Mouse acyl-coenzyme A thioesterase 13 is an enzyme that hydrolyses fatty acyl-CoA thioesters. Here it is the target of a nanobody, modelled at a site formed by the enzyme's N-terminal helix, the end of another helix, and the loop following each.

Target sequence: MSSMTQNLREVMKVMFKVPGFDRVLEKVTLVSAAPEKLICEMKVEEQHTNKLGTLHGGLTATLVDSISTMALMCTERGAPGVSVDMNITYMSPAKIGEEIVITAHILKQGKTLAFASVDLTNKTTGKLIAQGRHTKHLGN

Starting nanobody: QLQLVESGGGLVQAGGSMRLSCAASGSIANYAMGWHRQAPGKQRELVAAILGDRTYYDDSVKGRFTISRDNTKNTVYLQMNSLKVEDTAVYYCARYQSSGNPKVYWGQGTQVTVSS

Computed backbone of the complex, before any changes:
């Protein structure tokens, strides 16, 4: 396990456990962190679901937002930035008890803008649950 | 290089109180800070954390431990009340860097021993 992965795992524990909106992600675990790529997992539990017992679309959006931001923060020039645009395509449900894999890539990081993608897949079947794009402004 | 130095540990009877301090050689104002502990034969575990005014506590210490910070002194504290033998461990201070290559800065640790 790389030192980047070990360090980010400790940082994530604090980020997702201290009270605030990000606690909704407290069950996310880091699988690996590398420059421009982050892999996380989460088991879908009752608190993560809509009234039909499937992964809430708002939580999917939160995962796209937060995991891509963490991937950006792992780059050499990394800073959290601010969101400009986020697009999410929902393709299949994830039910209570299923594990999902969240894979974030930094597609491009310029001076002003960063572009990221995030895929949510079923861990057992590999089926695509959702796919997101996130554009962030890095500030001046 | 940022340095963290813990102090205040020692021997205390069960039911007693102790306050740990962690002095940083640089600013802590914009960083999350935490206390971890490692009991003999166990892995290091997060005990408490603070980010701004928001705090986290492990279930085993809720209601007994309080984390606080003084940014003007670059110091973080852990007030430990109603101590139990199970709280015996080396306590480590940490500062978390989340951006620009994530890193955790660790102190050298201070021993806390709780006797019955």
């Amino acid at each position: 396990m790389s030192s980047m992965t070990q360090n980010l795992r400790e940082v994530m524990k604090v980020m997702f456990k201290v009270p605030g909106f990000d606690r909704v992600l407290e069950k996310v675990t880091l699988v690996s962190a590398a420059p421009e790529k982050l892999i996380c997992e989460m088991k879908v539990e009752e608190q993560h679901t809509n009234k039909l017992g499937t992964l809430h679309g708002g939580l999917t959006a939160t995962l796209v937002d937060s995991i891509s931001t963490m991937a950006l923060m792992c780059t050499e020039r990394g800073a959290p930035g601010v969101s400009v645009d986020m697009n999410i395509t929902y393709m299949s449900p994830a039910k209570i008890g299923e594990e999902i894999v969240i894979t974030a890539h930094i597609l491009k990081q310029g001076k002003t803008l960063a572009f990221a993608s995030v895929d949510l897949t079923n861990k057992t079947t590999g089926k695509l649950i959702a796919q997101g794009r996130h554009t962030k402004h890095l500030g001046n | 290089q940022l340095q963290l130095v813990e102090s205040g540990g020692g021997l205390v009877q069960a039911g007693g109180s102790m306050r740990l301090s962690c002095a940083a050689s640089g600013s802590i104002a914009n960083y999350a800070m935490g206390w971890h502990r490692q009991a003999p034969g166990k892995q290091r575990e997060l005990v408490a954390a603070i980010l701004g005014d928001r705090t986290y506590y492990d279930d085993s210490v809720k209601g007994r431990f309080t984390i606080s910070r003084d940014n003007t002194k670059n110091t973080v504290y852990l007030q430990m009340n109603s101590l139990k033998v199970e709280d015996t461990a080396v306590y480590y201070c940490a500062r978390y860097q989340s951006s620009g290559n994530p890193k955790v800065y660790w102190g050298q640790g201070t021993q806390v021993t709780v006797s019955s």

Numbering runs sequentially along each chain, without an antibody scheme. Every structure and outcome here is computed, and none is measured.

Initially, the nanobody's CDR2 residues Ala49, Arg54 and Tyr56 cover target Val14, Lys17, Val18 and Pro19. In CDR3, Tyr96 lies against target Glu10, Val11 and Val14, and Val104 against Glu10. Binder Pro102 rests on target Leu8 and Cys74, its backbone hydrogen-bonded to Asn7. Each mutant is made from and compared with the best design so far, the incumbent. Mutations are always in the nanobody.

## Mutant 1

Q97R with N101D ranks far lower than the start. Binder Gln97 only grazes target Val11, and Asn101 grazes target Met4, Met73 and Thr75. The mutant cannot be placed reliably, so contacts do not reveal which new charge is responsible.

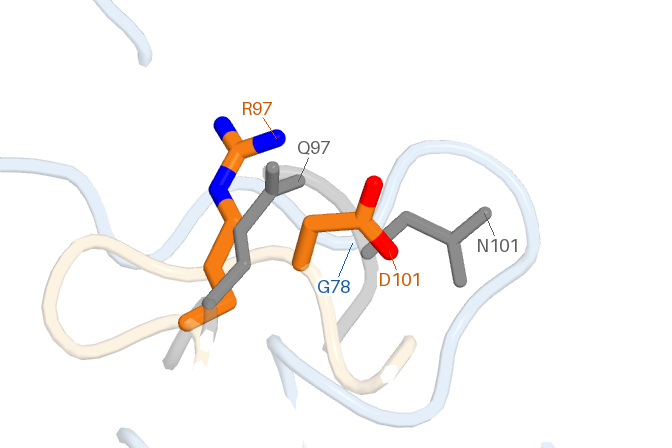
N101D and Q97R near target Gly78, with the old binder laid onto the new pose, old side chains gray, new ones orange and target residues blue. Dashes in these pictures mark polar contacts in a single prediction; the text counts only contacts that most of the models share.

## Mutant 2

S98M and G100N leave predicted binding about the same. Met98 reaches target Val11, Val14 and Met15, where serine made little contact. Asn100 keeps glycine's backbone hydrogen bonds to target Met73 and Gly78 and adds bonds to Glu76 and Gly78. Losses at binder Arg54 and Pro102 may offset these gains, and the start remains the incumbent.

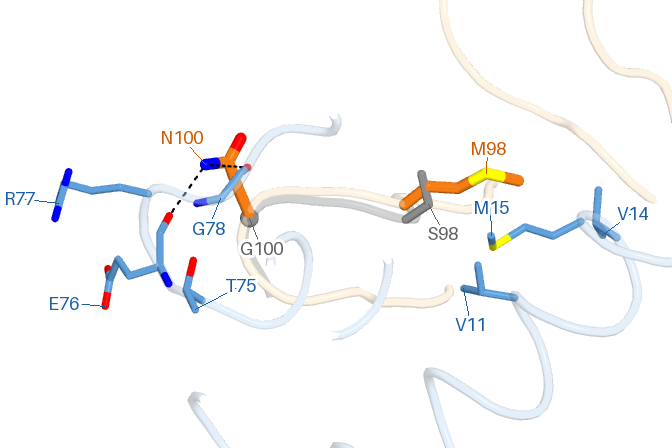
G100N and S98M with target Val11, Val14, Met15, Glu76 and Gly78.

## Mutant 3

S98P plus S99A ranks slightly higher and becomes the incumbent. Both serines only brushed target Met73, whereas both replacements pack against it. Small nonpolar side chains plausibly suit methionine better than hydroxyl groups do, though neither mutation can be credited alone.

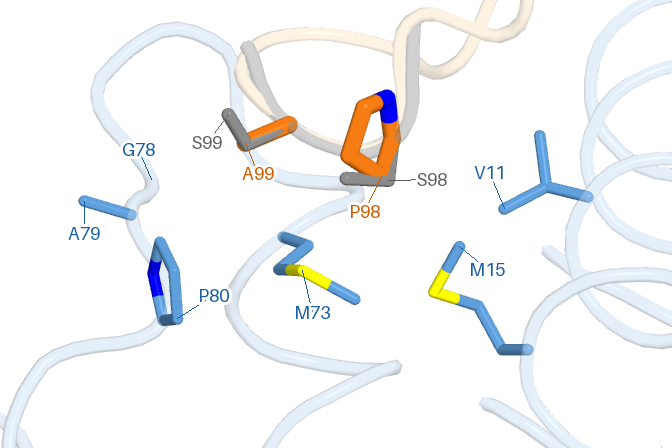
S99A and S98P with target Val11, Met73 and Gly78.

## Mutant 4

Together, P98F, G100R and V104Y are predicted to weaken binding and are dropped. Phe98 exchanges target Met73 for Val11, Val14 and Met15, Arg100 retains the backbone bonds, and Tyr104 adds target Asn7. However, binder Ala99 loses target Met73, and Arg54 loses target Val18, suggesting that the added bulk shifts the fit.

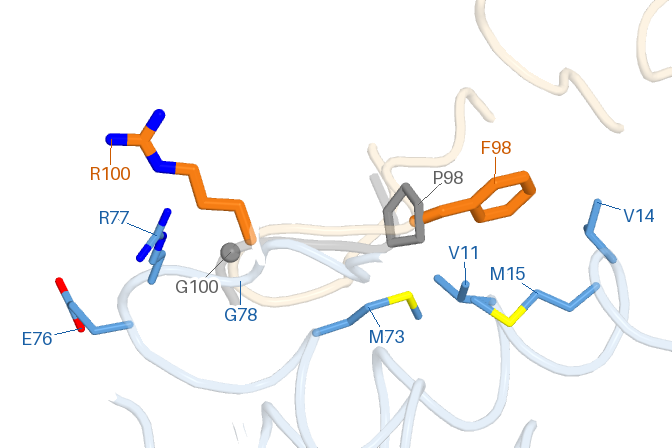
G100R and P98F with target Val11, Val14, Met15, Met73 and Gly78.

## Mutant 5

Predicted binding is far weaker with Y96R, P102G and V104N, and the incumbent stands. All three original side chains lie against the target's N-terminal helix, and no dependable pose emerges without them. Polar replacements and a flexible glycine probably sacrifice both packing and loop shape.

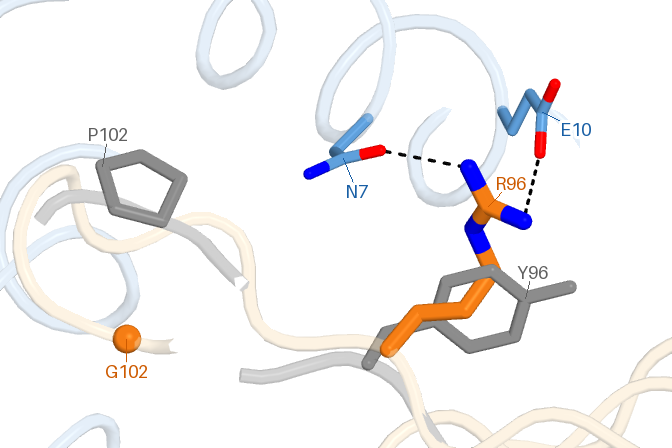
Y96R and P102G near target Asn7 and Glu10, with the old binder laid onto the new pose.

## Mutant 6

The combination A49D, Y96A and K103L is far inferior by the score and is discarded. Binder Ala49 and Tyr96 both covered target Val14, while Lys103 was peripheral. The new pose is uncertain, but removing an aromatic ring and placing a charge beside that valine could both be costly.

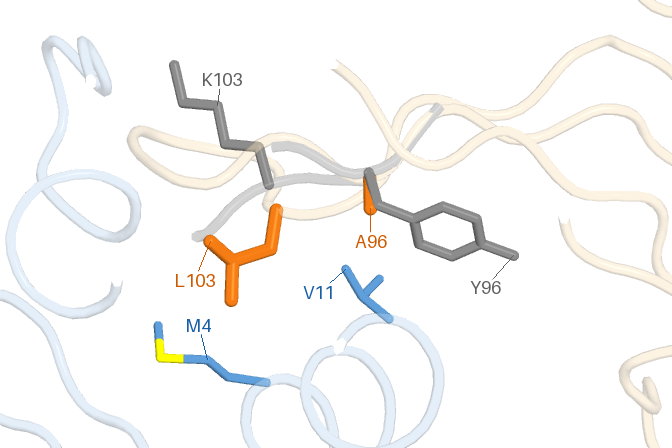
Y96A and K103L near target Met4 and Val11, with the old binder laid onto the new pose.

## Mutant 7

R54L ranks level with the incumbent and is not kept. Leucine covers target Val18 and Pro19 as arginine did, but cannot hydrogen-bond to the Pro19 backbone. That bond seems dispensable, although a new contact between binder Asn101 and target Met4 may compensate.

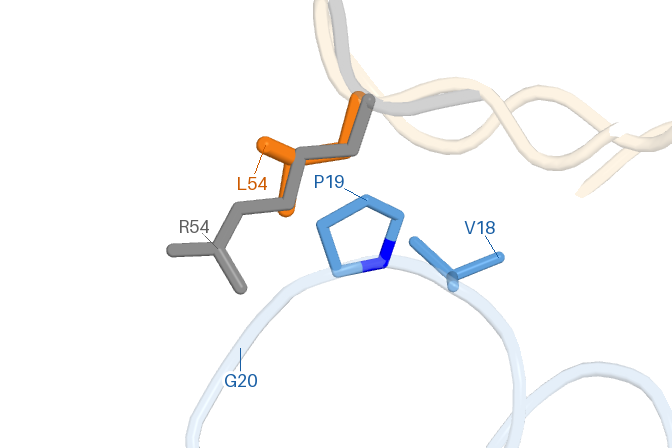
R54L with target Val18, Pro19 and Gly20.

## Mutant 8

N101D with P102A is predicted to weaken binding greatly, so neither is retained. Asp101 loses the backbone bond that the incumbent's Asn101 makes to target Met73. Ala102 meets target Met4 instead of Leu8 and Cys74. Lost proline packing could explain the drop, as could an acidic side chain near target Glu76.

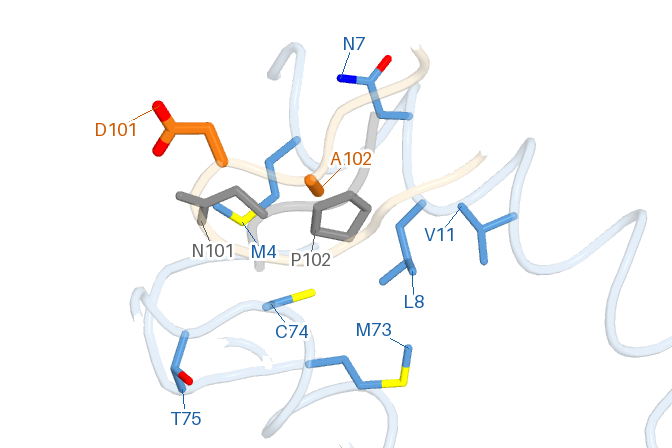
P102A and N101D with target Met4, Leu8, Met73 and Cys74.

## Mutant 9

T55W, A99N and N101T make no appreciable difference to the ranking, and the incumbent stays. Trp55, like threonine, hardly reaches target Val18 and Pro19, and Asn99 still rests on target Met73. Thr101 gives up the backbone bond to that methionine, so the bond appears not to be essential.

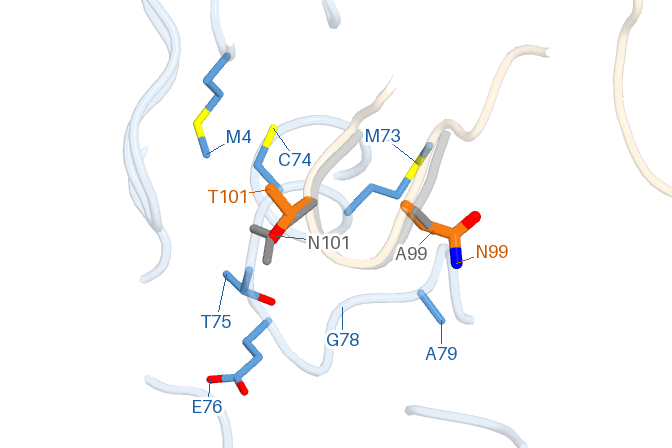
N101T and A99N with target Met4, Met73, Thr75 and Gly78.

## Mutant 10

With G100M, predicted binding is essentially unchanged, and glycine stays. The bonds to target Met73 and Gly78 survive, as main-chain bonds can when a side chain changes. The new side chain finds no packing partner, and binder Pro98 slips off target Met73.

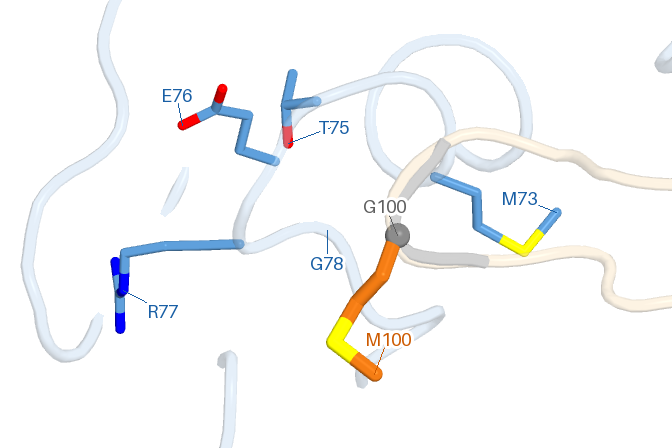
G100M with target Met73, Glu76 and Gly78.

## Mutant 11

A mutant carrying P102M, K103M and V104A ranks far lower and is set aside. Positions 102 and 104 lose stable contact, while Met103 takes proline's place on target Leu8 and Cys74. Binder residues 98 to 100 all lose contacts with target Met73, suggesting that the loop has slid out of register.

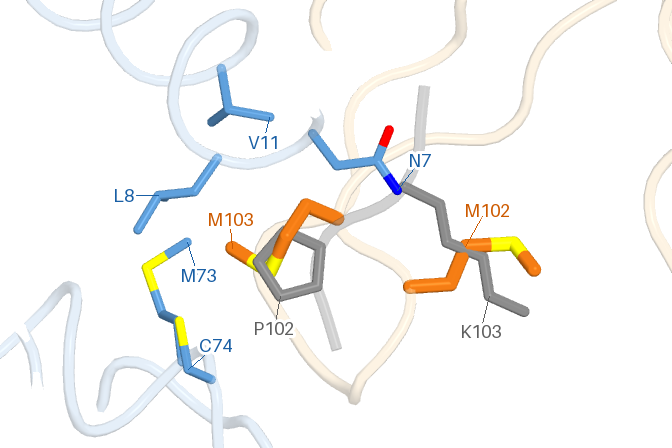
K103M and P102M with target Asn7, Leu8, Met73 and Cys74.

## Mutant 12

P102H alone makes predicted binding far weaker and is rejected. Proline nestled against target Leu8 and Cys74, whereas histidine yields no trustworthy pose. This isolates position 102 as important, probably because proline's compact ring both fits between the helices and constrains the loop.

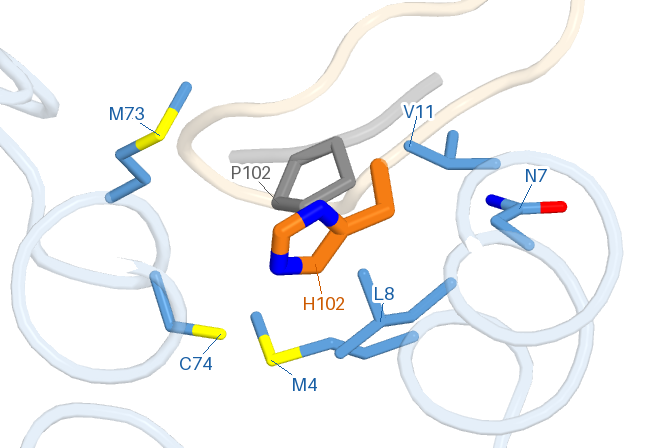
P102H with target Asn7, Leu8, Met73 and Cys74.

## Mutant 13

G100P is predicted to strengthen binding and joins the incumbent. Glycine's backbone bonds to target Met73 and Gly78 give way to packing on Gly78. Proline has no backbone NH to donate, but its rigidity may hold CDR3 in a suitable shape and outweigh the lost bonds.

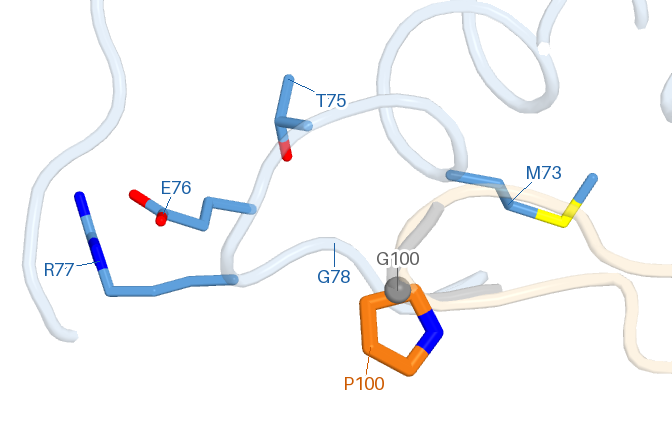
G100P with target Met73, Glu76 and Gly78.

## Mutant 14

P98Y and N101I rank about even with the incumbent and are not adopted. Tyr98 adds target Val11 and Met15, while Ile101 keeps the backbone bond and adds packing on target Met4, Cys74, Thr75 and Glu76. Binder Pro100 loses target Gly78, however, so the gains may come at a neighbour's expense.

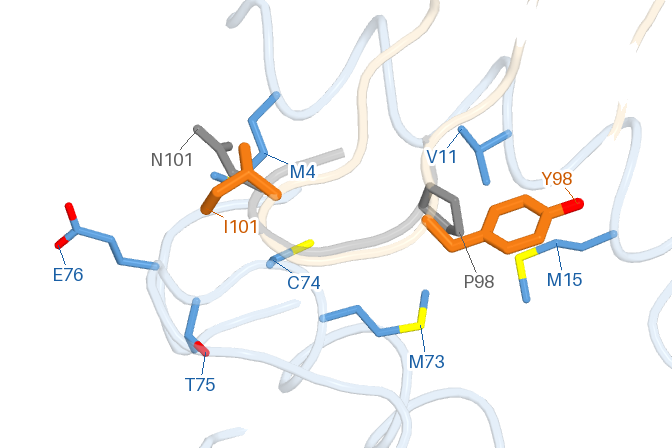
N101I and P98Y with target Met4, Val11, Met15 and Met73 to Glu76.

## Mutant 15

By the score, A99W, P100L and P102F together are far inferior, and the incumbent holds. Phe102 keeps proline's packing partners and adds target Val11, Met70 and Met73. Leu100 trades packing on target Gly78 for a backbone bond, while Trp99 and Pro98 come away from target Met73. Crowding or the loss of two prolines may be responsible.

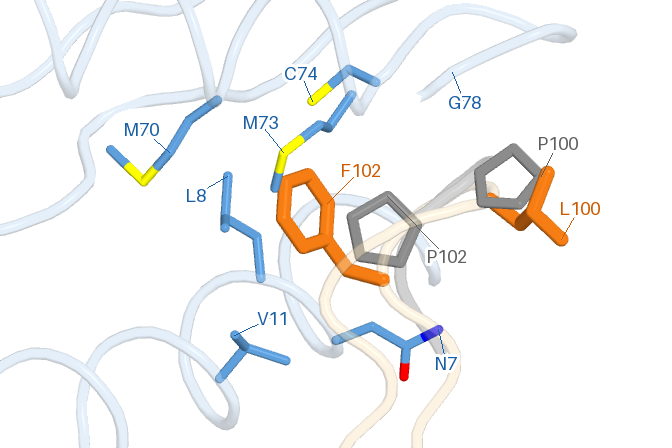
P102F and P100L with target Leu8, Met70, Met73, Cys74 and Gly78.

## Mutant 16

Predicted binding holds steady with A49F, Y56Q and A99Y, which are not carried forward. Phe49 extends from target Val14 onto Lys17 and Val18, where Gln56 no longer packs, so one ring may substitute for another. Tyr99 spreads from target Met73 to Gly78, Ala79 and Pro80, while binder Pro100 loses its packing.

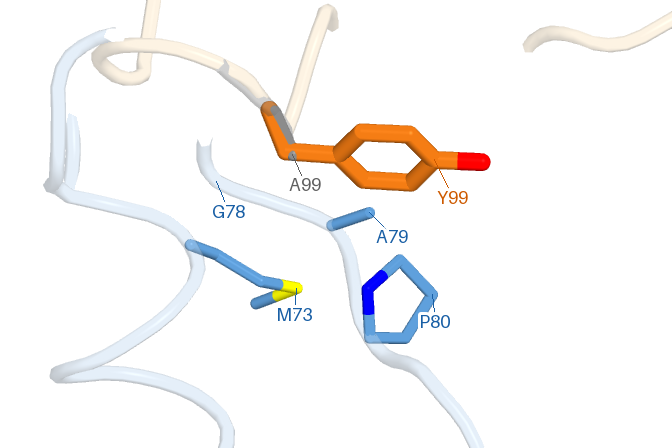
A99Y with target Met73, Gly78, Ala79 and Pro80.

## Mutant 17

L51D, Q97R and N101L rank higher, giving a new incumbent. Asp51 packs on target Val18, which leucine only skimmed, and Arg97 remains marginal. Leu101 preserves the backbone bond to target Met73 and adds packing on Thr75 and Glu76. No mutation is isolated, but the tolerance of Q97R here points toward N101D as the liability in mutant 1.

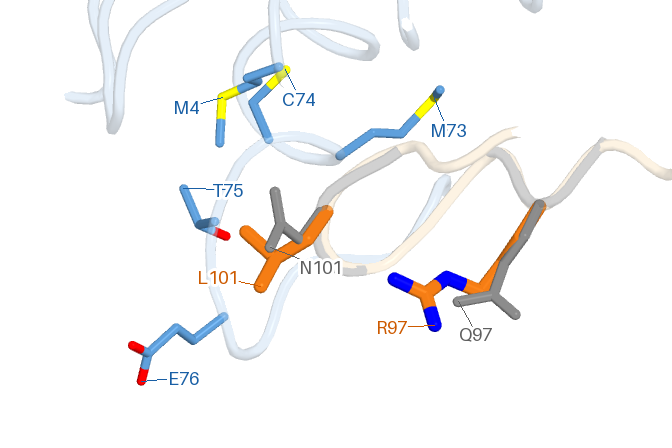
N101L and Q97R with target Met4, Met73, Thr75 and Glu76.

## Mutant 18

With Y56F, P98W and L101H, predicted binding is weaker, so the incumbent remains. Phe56 keeps tyrosine's contacts, Trp98 gains target Val11, Val14 and Met15, and His101 adds hydrogen bonds to the backbone of target Thr75 and Glu76. Binder Arg54 loses target Val18, but the contacts do not clearly explain the decline.

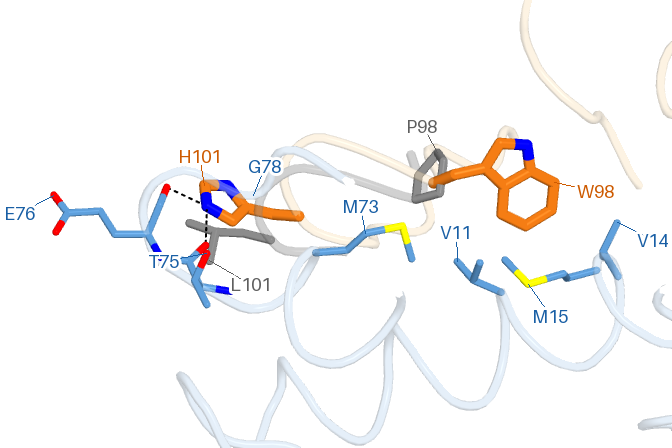
L101H and P98W with target Val11, Val14, Met15, Thr75 and Glu76.

## Mutant 19

A99M is equivalent by the score and is not kept. Methionine retains alanine's contact with target Met73 and reaches Ala79 and Pro80. Binder Pro100 again loses target Gly78, perhaps cancelling the gain.

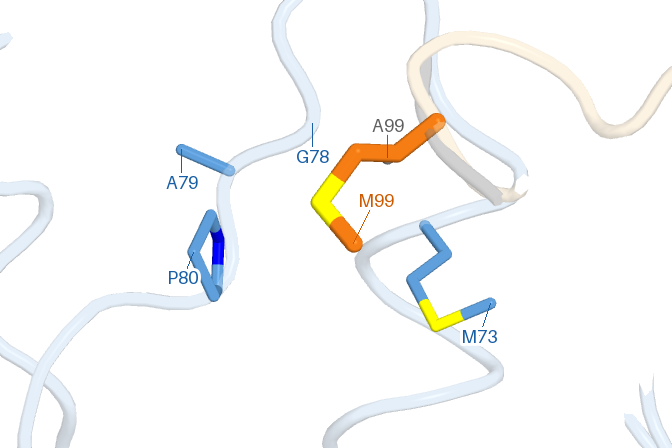
A99M with target Met73, Gly78, Ala79 and Pro80.

## What the predictions favor

The best design is mutant 17, which carries L51D, Q97R, S98P, S99A, G100P and N101L and ranks far higher than the start, with a confidently predicted interface.

Final nanobody: QLQLVESGGGLVQAGGSMRLSCAASGSIANYAMGWHRQAPGKQRELVAAIDGDRTYYDDSVKGRFTISRDNTKNTVYLQMNSLKVEDTAVYYCARYRPAPLPKVYWGQGTQVTVSS

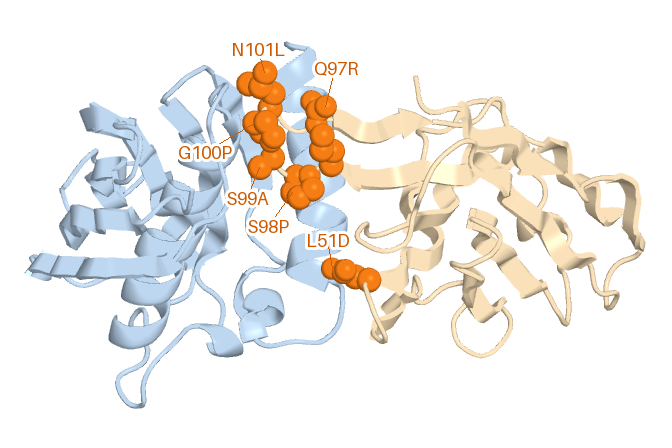
The final complex, with the target pale blue, the binder pale orange and side chains that differ from the start as orange spheres.

The predictions favor a compact, probably stiff CDR3. Binder Pro102 belongs against target Leu8 and Cys74, as every mutant replacing it ranks far lower. Pro100, against target Glu76 and Gly78, is the only gain traced to a single mutation. Small nonpolar residues suffice at binder positions 98 and 99, and leucine suits 101, beside target Thr75 and Glu76.

Along the target's N-terminal helix and the following loop, the predictions favor keeping the binder's aromatic Tyr96, nonpolar Val104 and CDR2 packing. Position 54 accepts arginine or leucine.

They disfavor combinations that remove Tyr96 or put aspartate at 101, and no mutant with a bulky residue at 98 or 99 improves on its incumbent. Added contacts appear useful only when the rest of the loop keeps its fit.